# Mutating a minibinder against an Entomospira DJ-1/PfpI family protein

The starting design was a 66-residue minibinder, modelled with one strand lying along an exposed strand of its target, a DJ-1/PfpI family protein from Entomospira.

Target sequence: MKYVAILLAEGFEEVEALLPCDFLRRAEIVTKLVSISEDLLVKGAHDITVQADMHLSEVQVADLLGVIVPGGMPGTKHLAENLAVIRLLNDAHAQGKIVGAICASPAIVMPKTNFFAEKTFTCTPSQRDLLADKKYYIEAPVVIDGKVITSRGPGTTAHFTHAIIQELKSKEIADALFTRALFHLEEC

Starting binder: MDEDEFPDDVRVTVREVDGELVYFASAYFKGNPGGRVQLAVTKEQYEEVARDKEKFRELYRERRRR

Computed backbone of the complex, before any changes:
Amino acid sequence: MKYVAILLAEGFEEVEALLPCDFLRRAEIVTKLVSISEDLLVKGAHDITVQADMHLSEVQVADLLGVIVPGGMPGTKHLAENLAVIRLLNDAHAQGKIVGAICASPAIVMPKTNFFAEKTFTCTPSQRDLLADKKYYIEAPVVIDGKVITSRGPGTTAHFTHAIIQELKSKEIADALFTRALFHLEEC
Amino acid sequence: MDEDEFPDDVRVTVREVDGELVYFASAYFKGNPGGRVQLAVTKEQYEEVARDKEKFRELYRERRRR
């Protein structure tokens, strides 16, 4: 059974992990919360502790539909420092899987990968202001370049998730799901 | 997304960044409230898409493999 992996490090942004997890599951996409540490209990940046479904060491890229990289501090720092995370992202992208990154992750985690250098992307404004090179930065709620999808923060997480569901299922499914959940998403 | 369902709003833009011109081709994801496909392209690709918006489809397919 193929699944979307959502990576959880201590200090992850709870909305950016849990909203995609909830809505992907509503779309009937198997979705796994993946702890990058030995502990399945992962505390978010705002003190919400979740139990992950599996450890990073258990992930097989062939089983993935995609990987989602949440933001949050220090969560994004922990993700960026973990060589197994970076290797997973490189392998997933090389095998044609969706890679989604949001908030600080497009600016902090993704530059460590071997595929992001010439991708257009967006990120949270505070990280945009720290970029040495803004050449491929796009000011938009969601930016899509190939199979890489990036977004900006908690307030754009629904748009980010909608784009992923549309890619993995269809526009019709994503629109119906968000409408039933009483979201009124604006076009970008 | 079906590759043949490309959006109506294919556009090309040029931006100056630190004295360099950067060329983009973009299209709105039809029915996708959350994003645009945005590709950094060469000047030649920019000109090709400006003349024939169907060339965007070729760039999009290629970028998905890269």
């Amino acid at each position: 059974m193929k699944y979307v992996a959502i990576l959880l490090a201590e200090g992850f942004e709870e909305v950016e992990a849990l909203l995609p997890c909830d809505f992907l599951r509503r779309a009937e996409i198997v979705t796994k919360l993946v702890s990058i540490s030995e502990d399945l209990l992962v505390k978010g940046a705002h003190d919400i502790t979740v139990q992950a479904d599996m450890h990073l060491s258990e992930v097989q890229v062939a089983d993935l539909l995609g990987v989602i990289v949440p933001g949050g501090m220090p969560g994004t720092k922990h993700l960026a420092e973990n060589l197994a995370v970076i290797r997973l992202l490189n392998d997933a992208h090389a095998q044609g899987k969706i890679v989604g990154a949001i908030c600080a992750s497009p600016a902090i985690v993704m530059p460590k990968t071997n595929f992001f250098a010439e991708k257009t992307f967006t990120c949270t404004p505070s990280q945009r202001d720290l970029l040495a090179d803004k050449k491929y930065y796009i000011e938009a709620p969601v930016v899509i370049d190939g199979k890489v999808i990036t977004s900006r923060g908690p307030g754009t997480t629904a748009h980010f998730t909608h784009a992923i569901i549309q890619e993995l299922k269809s526009k019709e499914i994503a629109d119906a799901l968000f409408t039933r959940a009483l979201f009124h998403l604006e076009e970008c | 997304m079906d590759e043949d369902e490309f959006p109506d709003d294919v556009r090309v833009t040029v931006r100056e960044v630190d004295g360099e011109l950067v060329y983009f081709a973009s299209a709105y994801f039809k029915g996708n409230p959350g994003g645009r496909v945005q590709l950094a392209v060469t000047k030649e690709q920019y000109e090709e898409v400006a003349r024939d918006k169907e060339k965007f489809r070729e760039l999009y397919r290629e970028r998905r493999r890269r």

Binder Arg36 and Gln38 made backbone hydrogen bonds with target Ile144. On one side, binder Arg15 bonded to the target backbone at Lys134, Lys135 and Tyr137, and Glu20 formed a salt bridge with target Lys135. Elsewhere, binder Arg63 and Arg64 paired with target Asp145 and Glu167, while the binder loop around Pro33 reached target His162 and Leu185.

All structures and effects on binding described here were computed, and none was measured.

## Trial 1: glutamine 38 to tyrosine

With glutamine 38 changed to tyrosine, the binder was predicted to bind worse than the starting design. The glutamine had rested against target Thr120 and Ile138, in the middle of the paired strand. The mutant could not be placed reliably, so the ring's contacts were unknown. The starting design stayed.

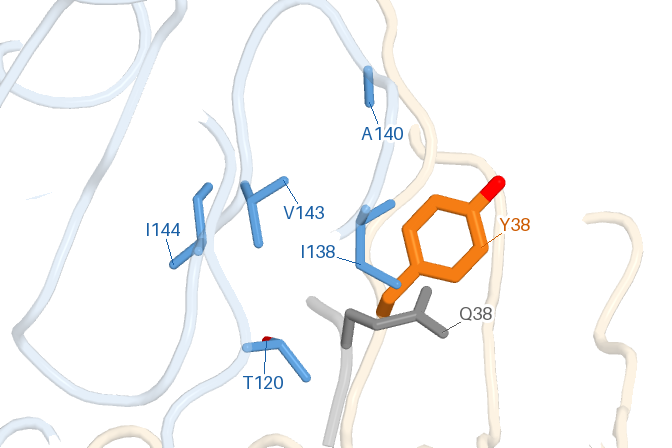
Binder glutamine 38 to tyrosine, with the old side chain gray, the new one orange, and target residues including Thr120, Ile138 and Ile144 blue. Each close-up shows one of several predicted models, with close polar atoms joined by dashes; only those that persist from model to model count as bonds in the text.

## Trial 2: tyrosine 60 to methionine

For predicted binding, tyrosine 60 to methionine was very harmful. This helix residue had only grazed target Glu167, and the mutant had no dependable placement. So little contact did not explain the loss, though the ring may have supported the binder's own fold. Tyrosine was kept.

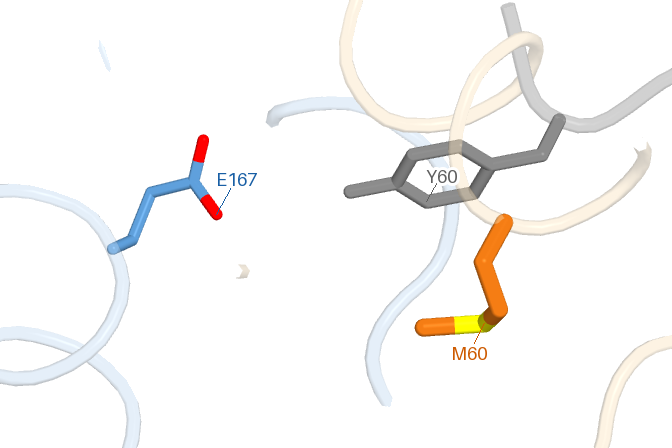
Binder tyrosine 60 to methionine, beside target Glu167.

## Trial 3: asparagine 32 to methionine

The asparagine 32 to methionine variant's affinity was estimated to be higher than that of the starting design. In this loop, asparagine had brushed target His162 and Gln166, and methionine just as lightly touched His162 and Lys171. The benefit may have been indirect, since binder Arg36 gained a backbone bond to target Val142 and binder Phe29 reached Gln166. This became the best design so far.

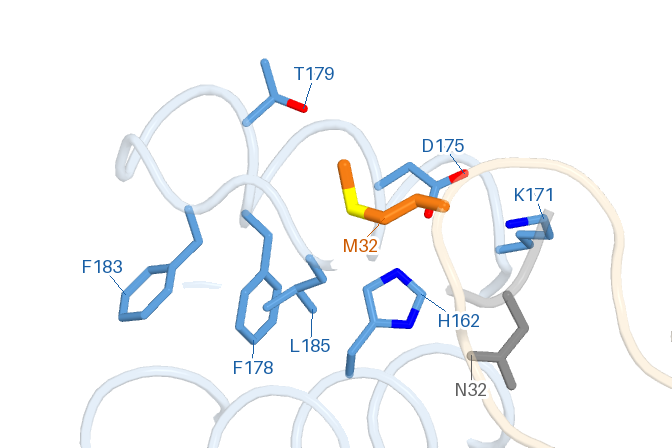
Binder asparagine 32 to methionine, with the old binder laid onto the new pose, near target His162, Lys171 and Leu185.

## Trial 4: glutamine 38 to tyrosine, alongside Met32

With glutamine 38 changed to tyrosine in this background, the binder was expected to bind worse than the best design so far. Tyrosine preserved the backbone bonds to target Thr120 and Ile144 and added contact with Val143. However, binder Phe29 lost target Gln166, and binder Leu39 lost Asp145. Fitting the ring may have shifted its neighbours. The mutation was dropped.

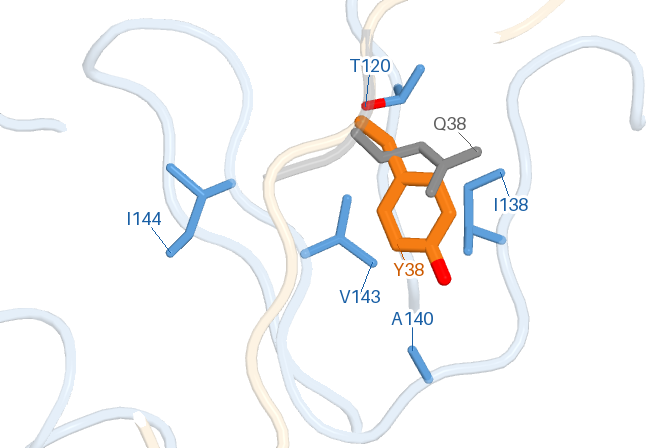
Binder glutamine 38 to tyrosine, among target Thr120, Ile138, Val143 and Ile144.

## Trial 5: glycine 35 to alanine and leucine 39 to histidine

Together, glycine 35 to alanine and leucine 39 to histidine were beneficial for predicted binding. Binder position 35 traded a faint contact with target Val142 for one with Ile144, and binder Arg36 gained contact with Ile138. Histidine lay against target Asp145, as leucine had. A polar ring may suit that acidic neighbour, and alanine may steady the loop, but neither was tested alone. Both were carried forward.

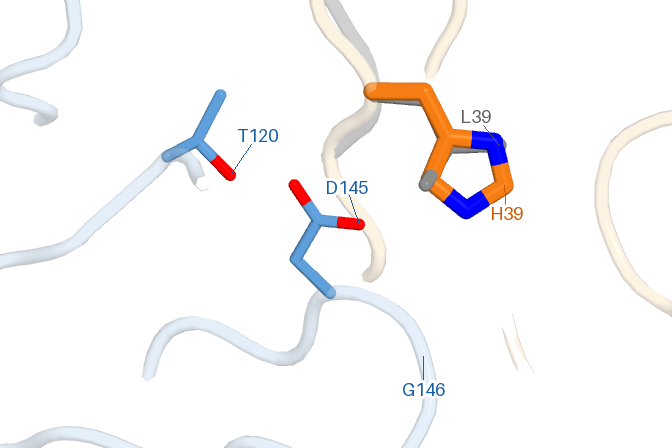
Binder leucine 39 to histidine, near target Thr120, Asp145 and Gly146.

## Trial 6: phenylalanine 29 to glutamine and methionine 32 to asparagine

Affinity with phenylalanine 29 to glutamine and methionine 32 to asparagine was estimated to be higher than that of the best design so far. Phenylalanine had leaned on target Gln166, whereas glutamine also reached Ile144 and Ala163, bonding to the latter's backbone. Methionine, which by then lay against target His184 and Leu185, gave way to an asparagine hydrogen-bonded to His162.

Both mutations were kept, and the credit could not be divided. Since this reversed trial 3, the preference at position 32 may depend on the surrounding loop.

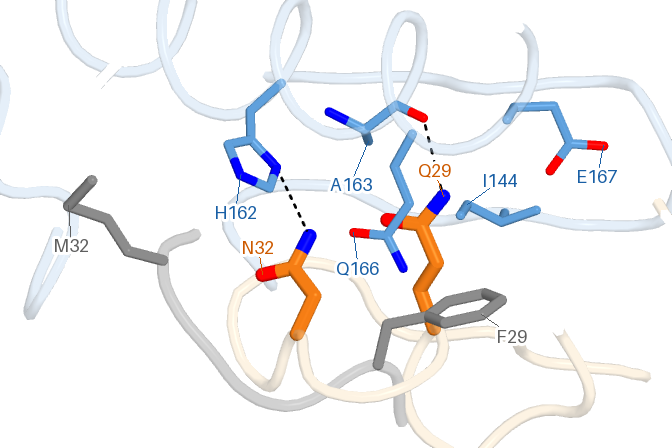
Binder phenylalanine 29 to glutamine and methionine 32 to asparagine, with the old binder laid onto the new pose, near target Ile144, His162, Ala163 and Gln166.

## Trial 7: glycine 31 to tryptophan and arginine 36 to methionine

With glycine 31 changed to tryptophan and arginine 36 to methionine, the binder was predicted to bind far worse. Tryptophan only skimmed target Lys171, as glycine had, so its bulk bought little. Methionine kept the strand pairing but lost target Ile138, and binder Gln29 came away from Ile144 and Ala163. Either mutation could have been responsible, and both were discarded.

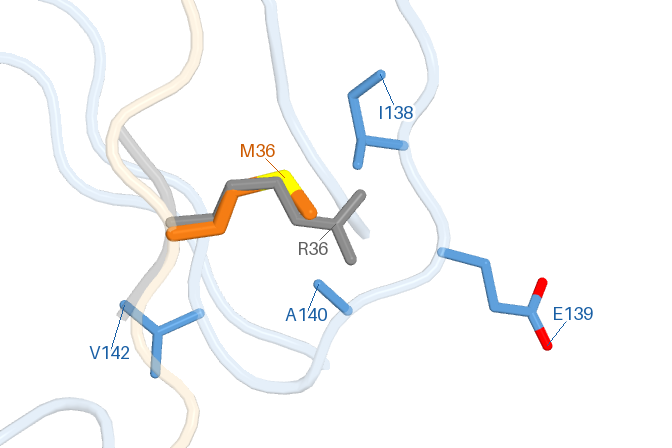
Binder arginine 36 to methionine, beside target Ile138, Glu139, Ala140 and Val142.

## Trial 8: glutamine 29 to phenylalanine and glycine 34 to phenylalanine

For predicted binding, glutamine 29 to phenylalanine with glycine 34 to phenylalanine was about neutral. Where glycine had made little contact, binder Phe34 spread across target His159 and Leu185 through Glu187 and made a backbone bond to Val142. Meanwhile, position 29 lost its bond to target Ala163, and binder Arg36 left Ile138 and Ala140. Gains and losses may have cancelled. Neither mutation was adopted.

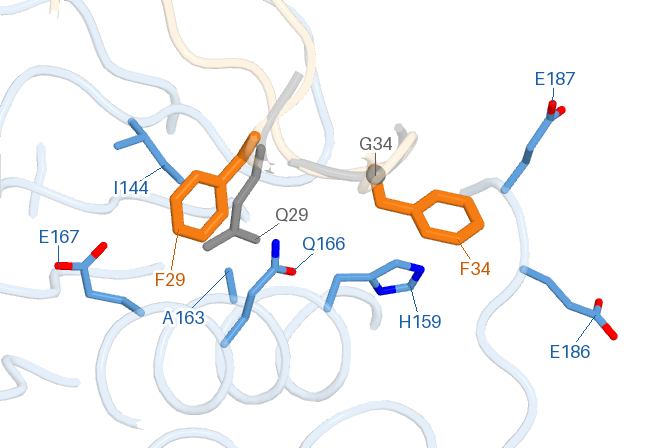
Binder glutamine 29 and glycine 34, each changed to phenylalanine, near target Ile144, His159, Gln166 and Glu187.

## Trial 9: glutamate 20 to histidine and arginine 63 to glutamate

The variant with glutamate 20 to histidine and arginine 63 to glutamate had an estimated affinity far below that of the best design so far. The original residues had formed salt bridges with target Lys135 and Asp145, respectively, and the mutant could not be positioned with any certainty. Removing one charge and setting an acid opposite an acid offered a plausible explanation, though their shares were unknown. Both were rejected.

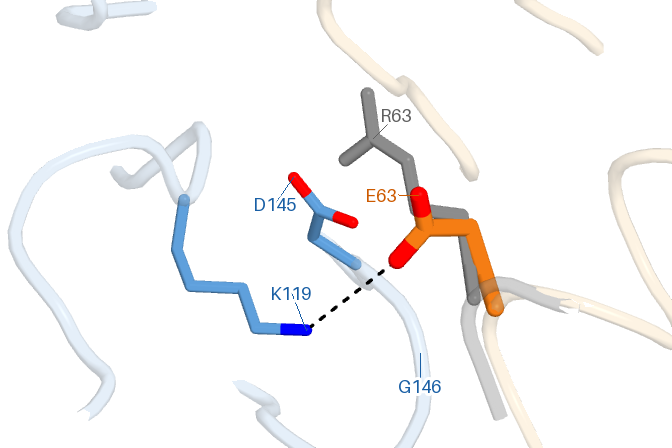
Binder arginine 63 to glutamate, near target Lys119, Asp145 and Gly146.

## Trial 10: glutamine 29 to leucine

With glutamine 29 changed to leucine, the binder was predicted to bind better. Leucine gave up target Ala163 and Gln166 but kept Ile144, a natural hydrophobic partner. Binder Asn32 exchanged its hydrogen bond to target His162 for one to the backbone of His159, and nestled against both histidines. The gain may have come from this reseating of the loop. This became the best design so far.

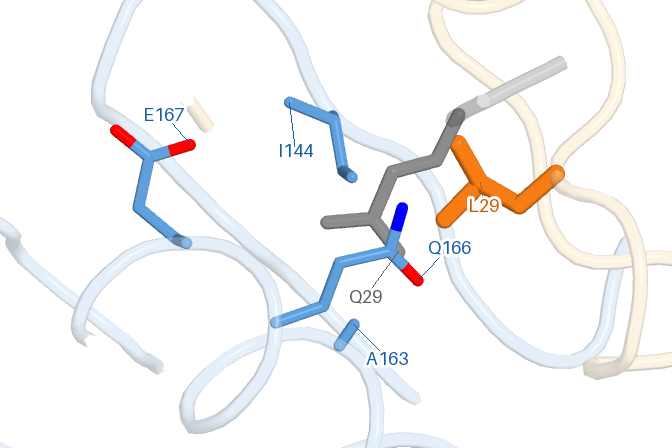
Binder glutamine 29 to leucine, near target Ile144, Ala163, Gln166 and Glu167.

## Trial 11: alanine 40 to isoleucine

Alanine 40 to isoleucine was essentially inconsequential for predicted binding. The larger strand residue kept target Tyr136 and added Thr120 and Lys135. However, binder Phe24 lost Thr120 and binder His39 lost Asp145, so the extra bulk seemed mainly to redistribute contact. Alanine stayed.

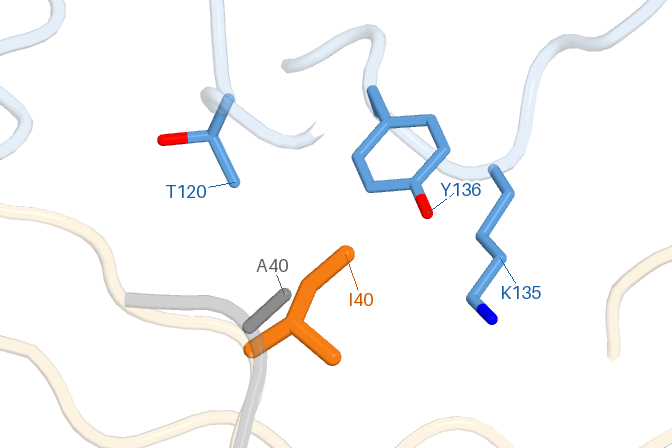
Binder alanine 40 to isoleucine, beside target Thr120, Lys135 and Tyr136.

## Trial 12: arginine 66 to tyrosine

The arginine 66 to tyrosine variant's affinity was estimated to be far lower than that of the best design so far. The binder's terminal arginine had made a backbone hydrogen bond with target His93, whereas tyrosine merely brushed His93 and Gly96. Binder Asn32 and Pro33 also lost target Leu185. These changes only partly explained so large a drop. Arginine was retained.

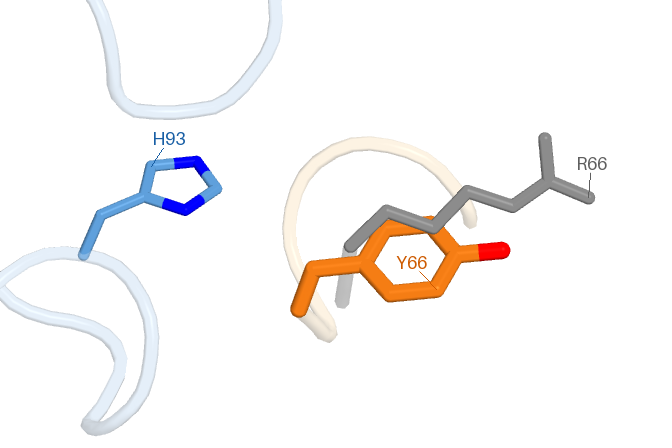
Binder arginine 66 to tyrosine, beside target His93.

## Trial 13: arginine 36 to leucine

With arginine 36 changed to leucine, the binder was expected to bind far worse. Leucine kept both the contact with target Ala140 and the backbone bonds to Val142 and Ile144, although binder Asn32 slipped off His159 and Leu185. The local contacts gave no clear cause. Arginine's charge may suit the area near target Glu139, which would also fit the methionine result, but no salt bridge was seen. Leucine was discarded.

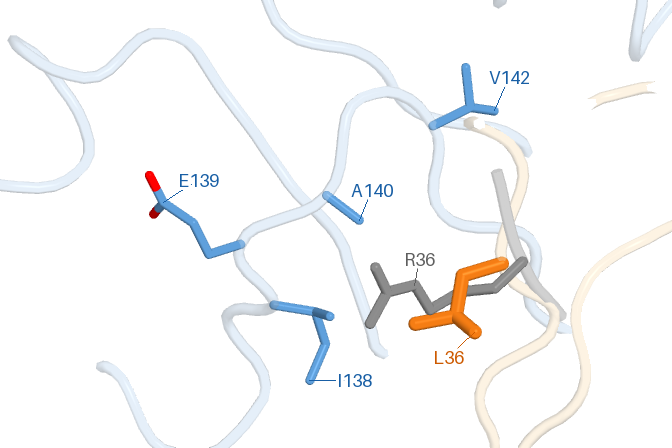
Binder arginine 36 to leucine, beside target Ile138, Glu139, Ala140 and Val142.

## Trial 14: glycine 34 to alanine

For predicted binding, glycine 34 to alanine was harmful. Glycine had hovered near target Pro141 and Val142. Alanine pressed against Pro141 and His159 and made a backbone bond to Val142, but binder Asn32 lost its hold on His159. The two binder residues may have competed for that histidine. Size alone was an unlikely cause, since phenylalanine had been tolerated here in trial 8's different loop. Glycine stayed.

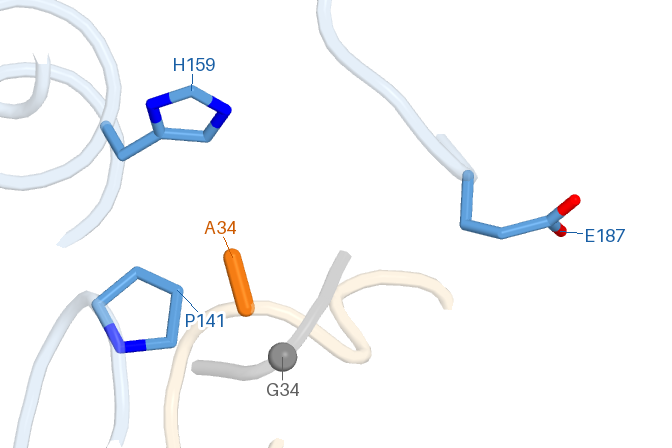
Binder glycine 34 to alanine, near target Pro141, His159 and Glu187.

## Trial 15: glutamate 20 to aspartate and alanine 35 to glutamate

Affinity with glutamate 20 to aspartate and alanine 35 to glutamate was estimated to be far below that of the best design so far. Aspartate lost the salt bridge to target Lys135, probably because it was too short. Binder Glu35 kept target Val142, reached Ala163 and hydrogen-bonded to His162, while binder Asn32 lost His159. Either change could have done the damage, and neither was kept.

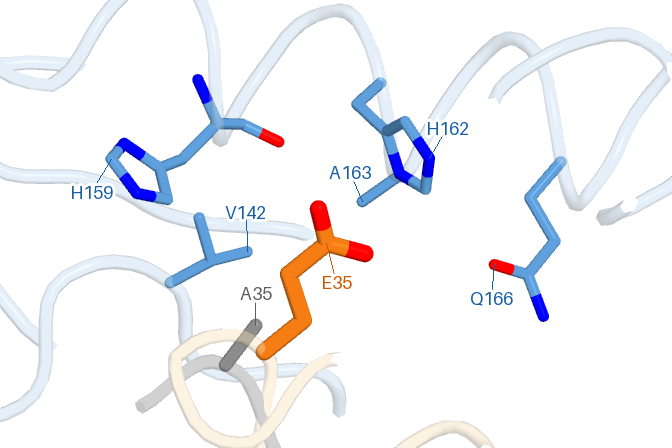
Binder alanine 35 to glutamate, among target Val142, His159, His162 and Ala163.

## Trial 16: glutamine 38 to tyrosine, alongside Leu29

With glutamine 38 changed to tyrosine in this background, the binder was again predicted to bind worse. Tyrosine reproduced glutamine's contacts with target Thr120, Ile138 and Ile144 without adding any. Binder Asn32 lost target Leu185, and binder Arg64 lost Lys147. As before, the ring may have disturbed the wider fit. Glutamine stayed.

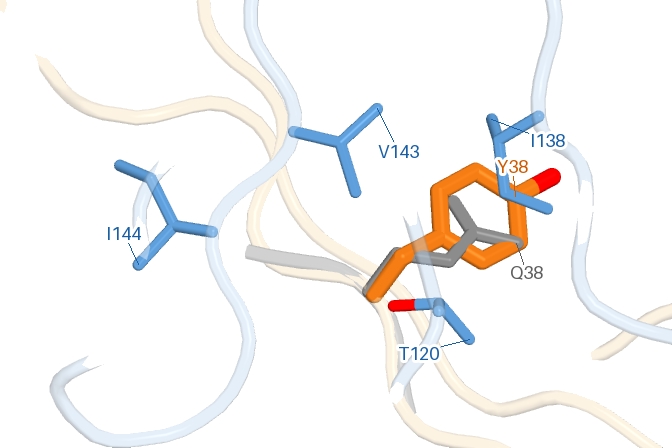
Binder glutamine 38 to tyrosine, among target Thr120, Ile138, Val143 and Ile144.

## The resulting design

The best design overall came from trial 10, and it was predicted to bind far better than the start, with a confidently modelled interface. Its net mutations were phenylalanine 29 to leucine, glycine 35 to alanine and leucine 39 to histidine.

Final binder: MDEDEFPDDVRVTVREVDGELVYFASAYLKGNPGARVQHAVTKEQYEEVARDKEKFRELYRERRRR

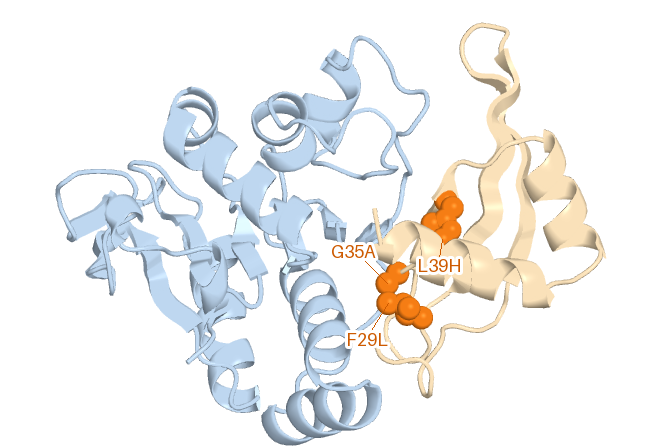
The whole final complex, with the target pale blue, the binder pale orange and the side chains that differ from the start as orange spheres.

## What this target wants from a binder

The predictions favored a binder strand paired with target Val142 and Ile144, carrying arginine at position 36 and glutamine at 38. Leucine at 36 and tyrosine at 38 fared worse even with the backbone bonds intact. Alanine was enough at 40, and His39 and Ala35 were favored as a pair.

In the binder loop, the predictions favored Leu29 against target Ile144, with Gly34 and an Asn32 seated against target His159 and His162. Several weaker variants disturbed that seating. Around the edges, they favored keeping Tyr60 and Arg66, along with Glu20 opposite target Lys135 and Arg63 opposite target Asp145, although those salt bridges were only tested in double mutants.

The changes to avoid, on these predictions, were those that broke charge pairs or gained local contact by displacing a neighbour.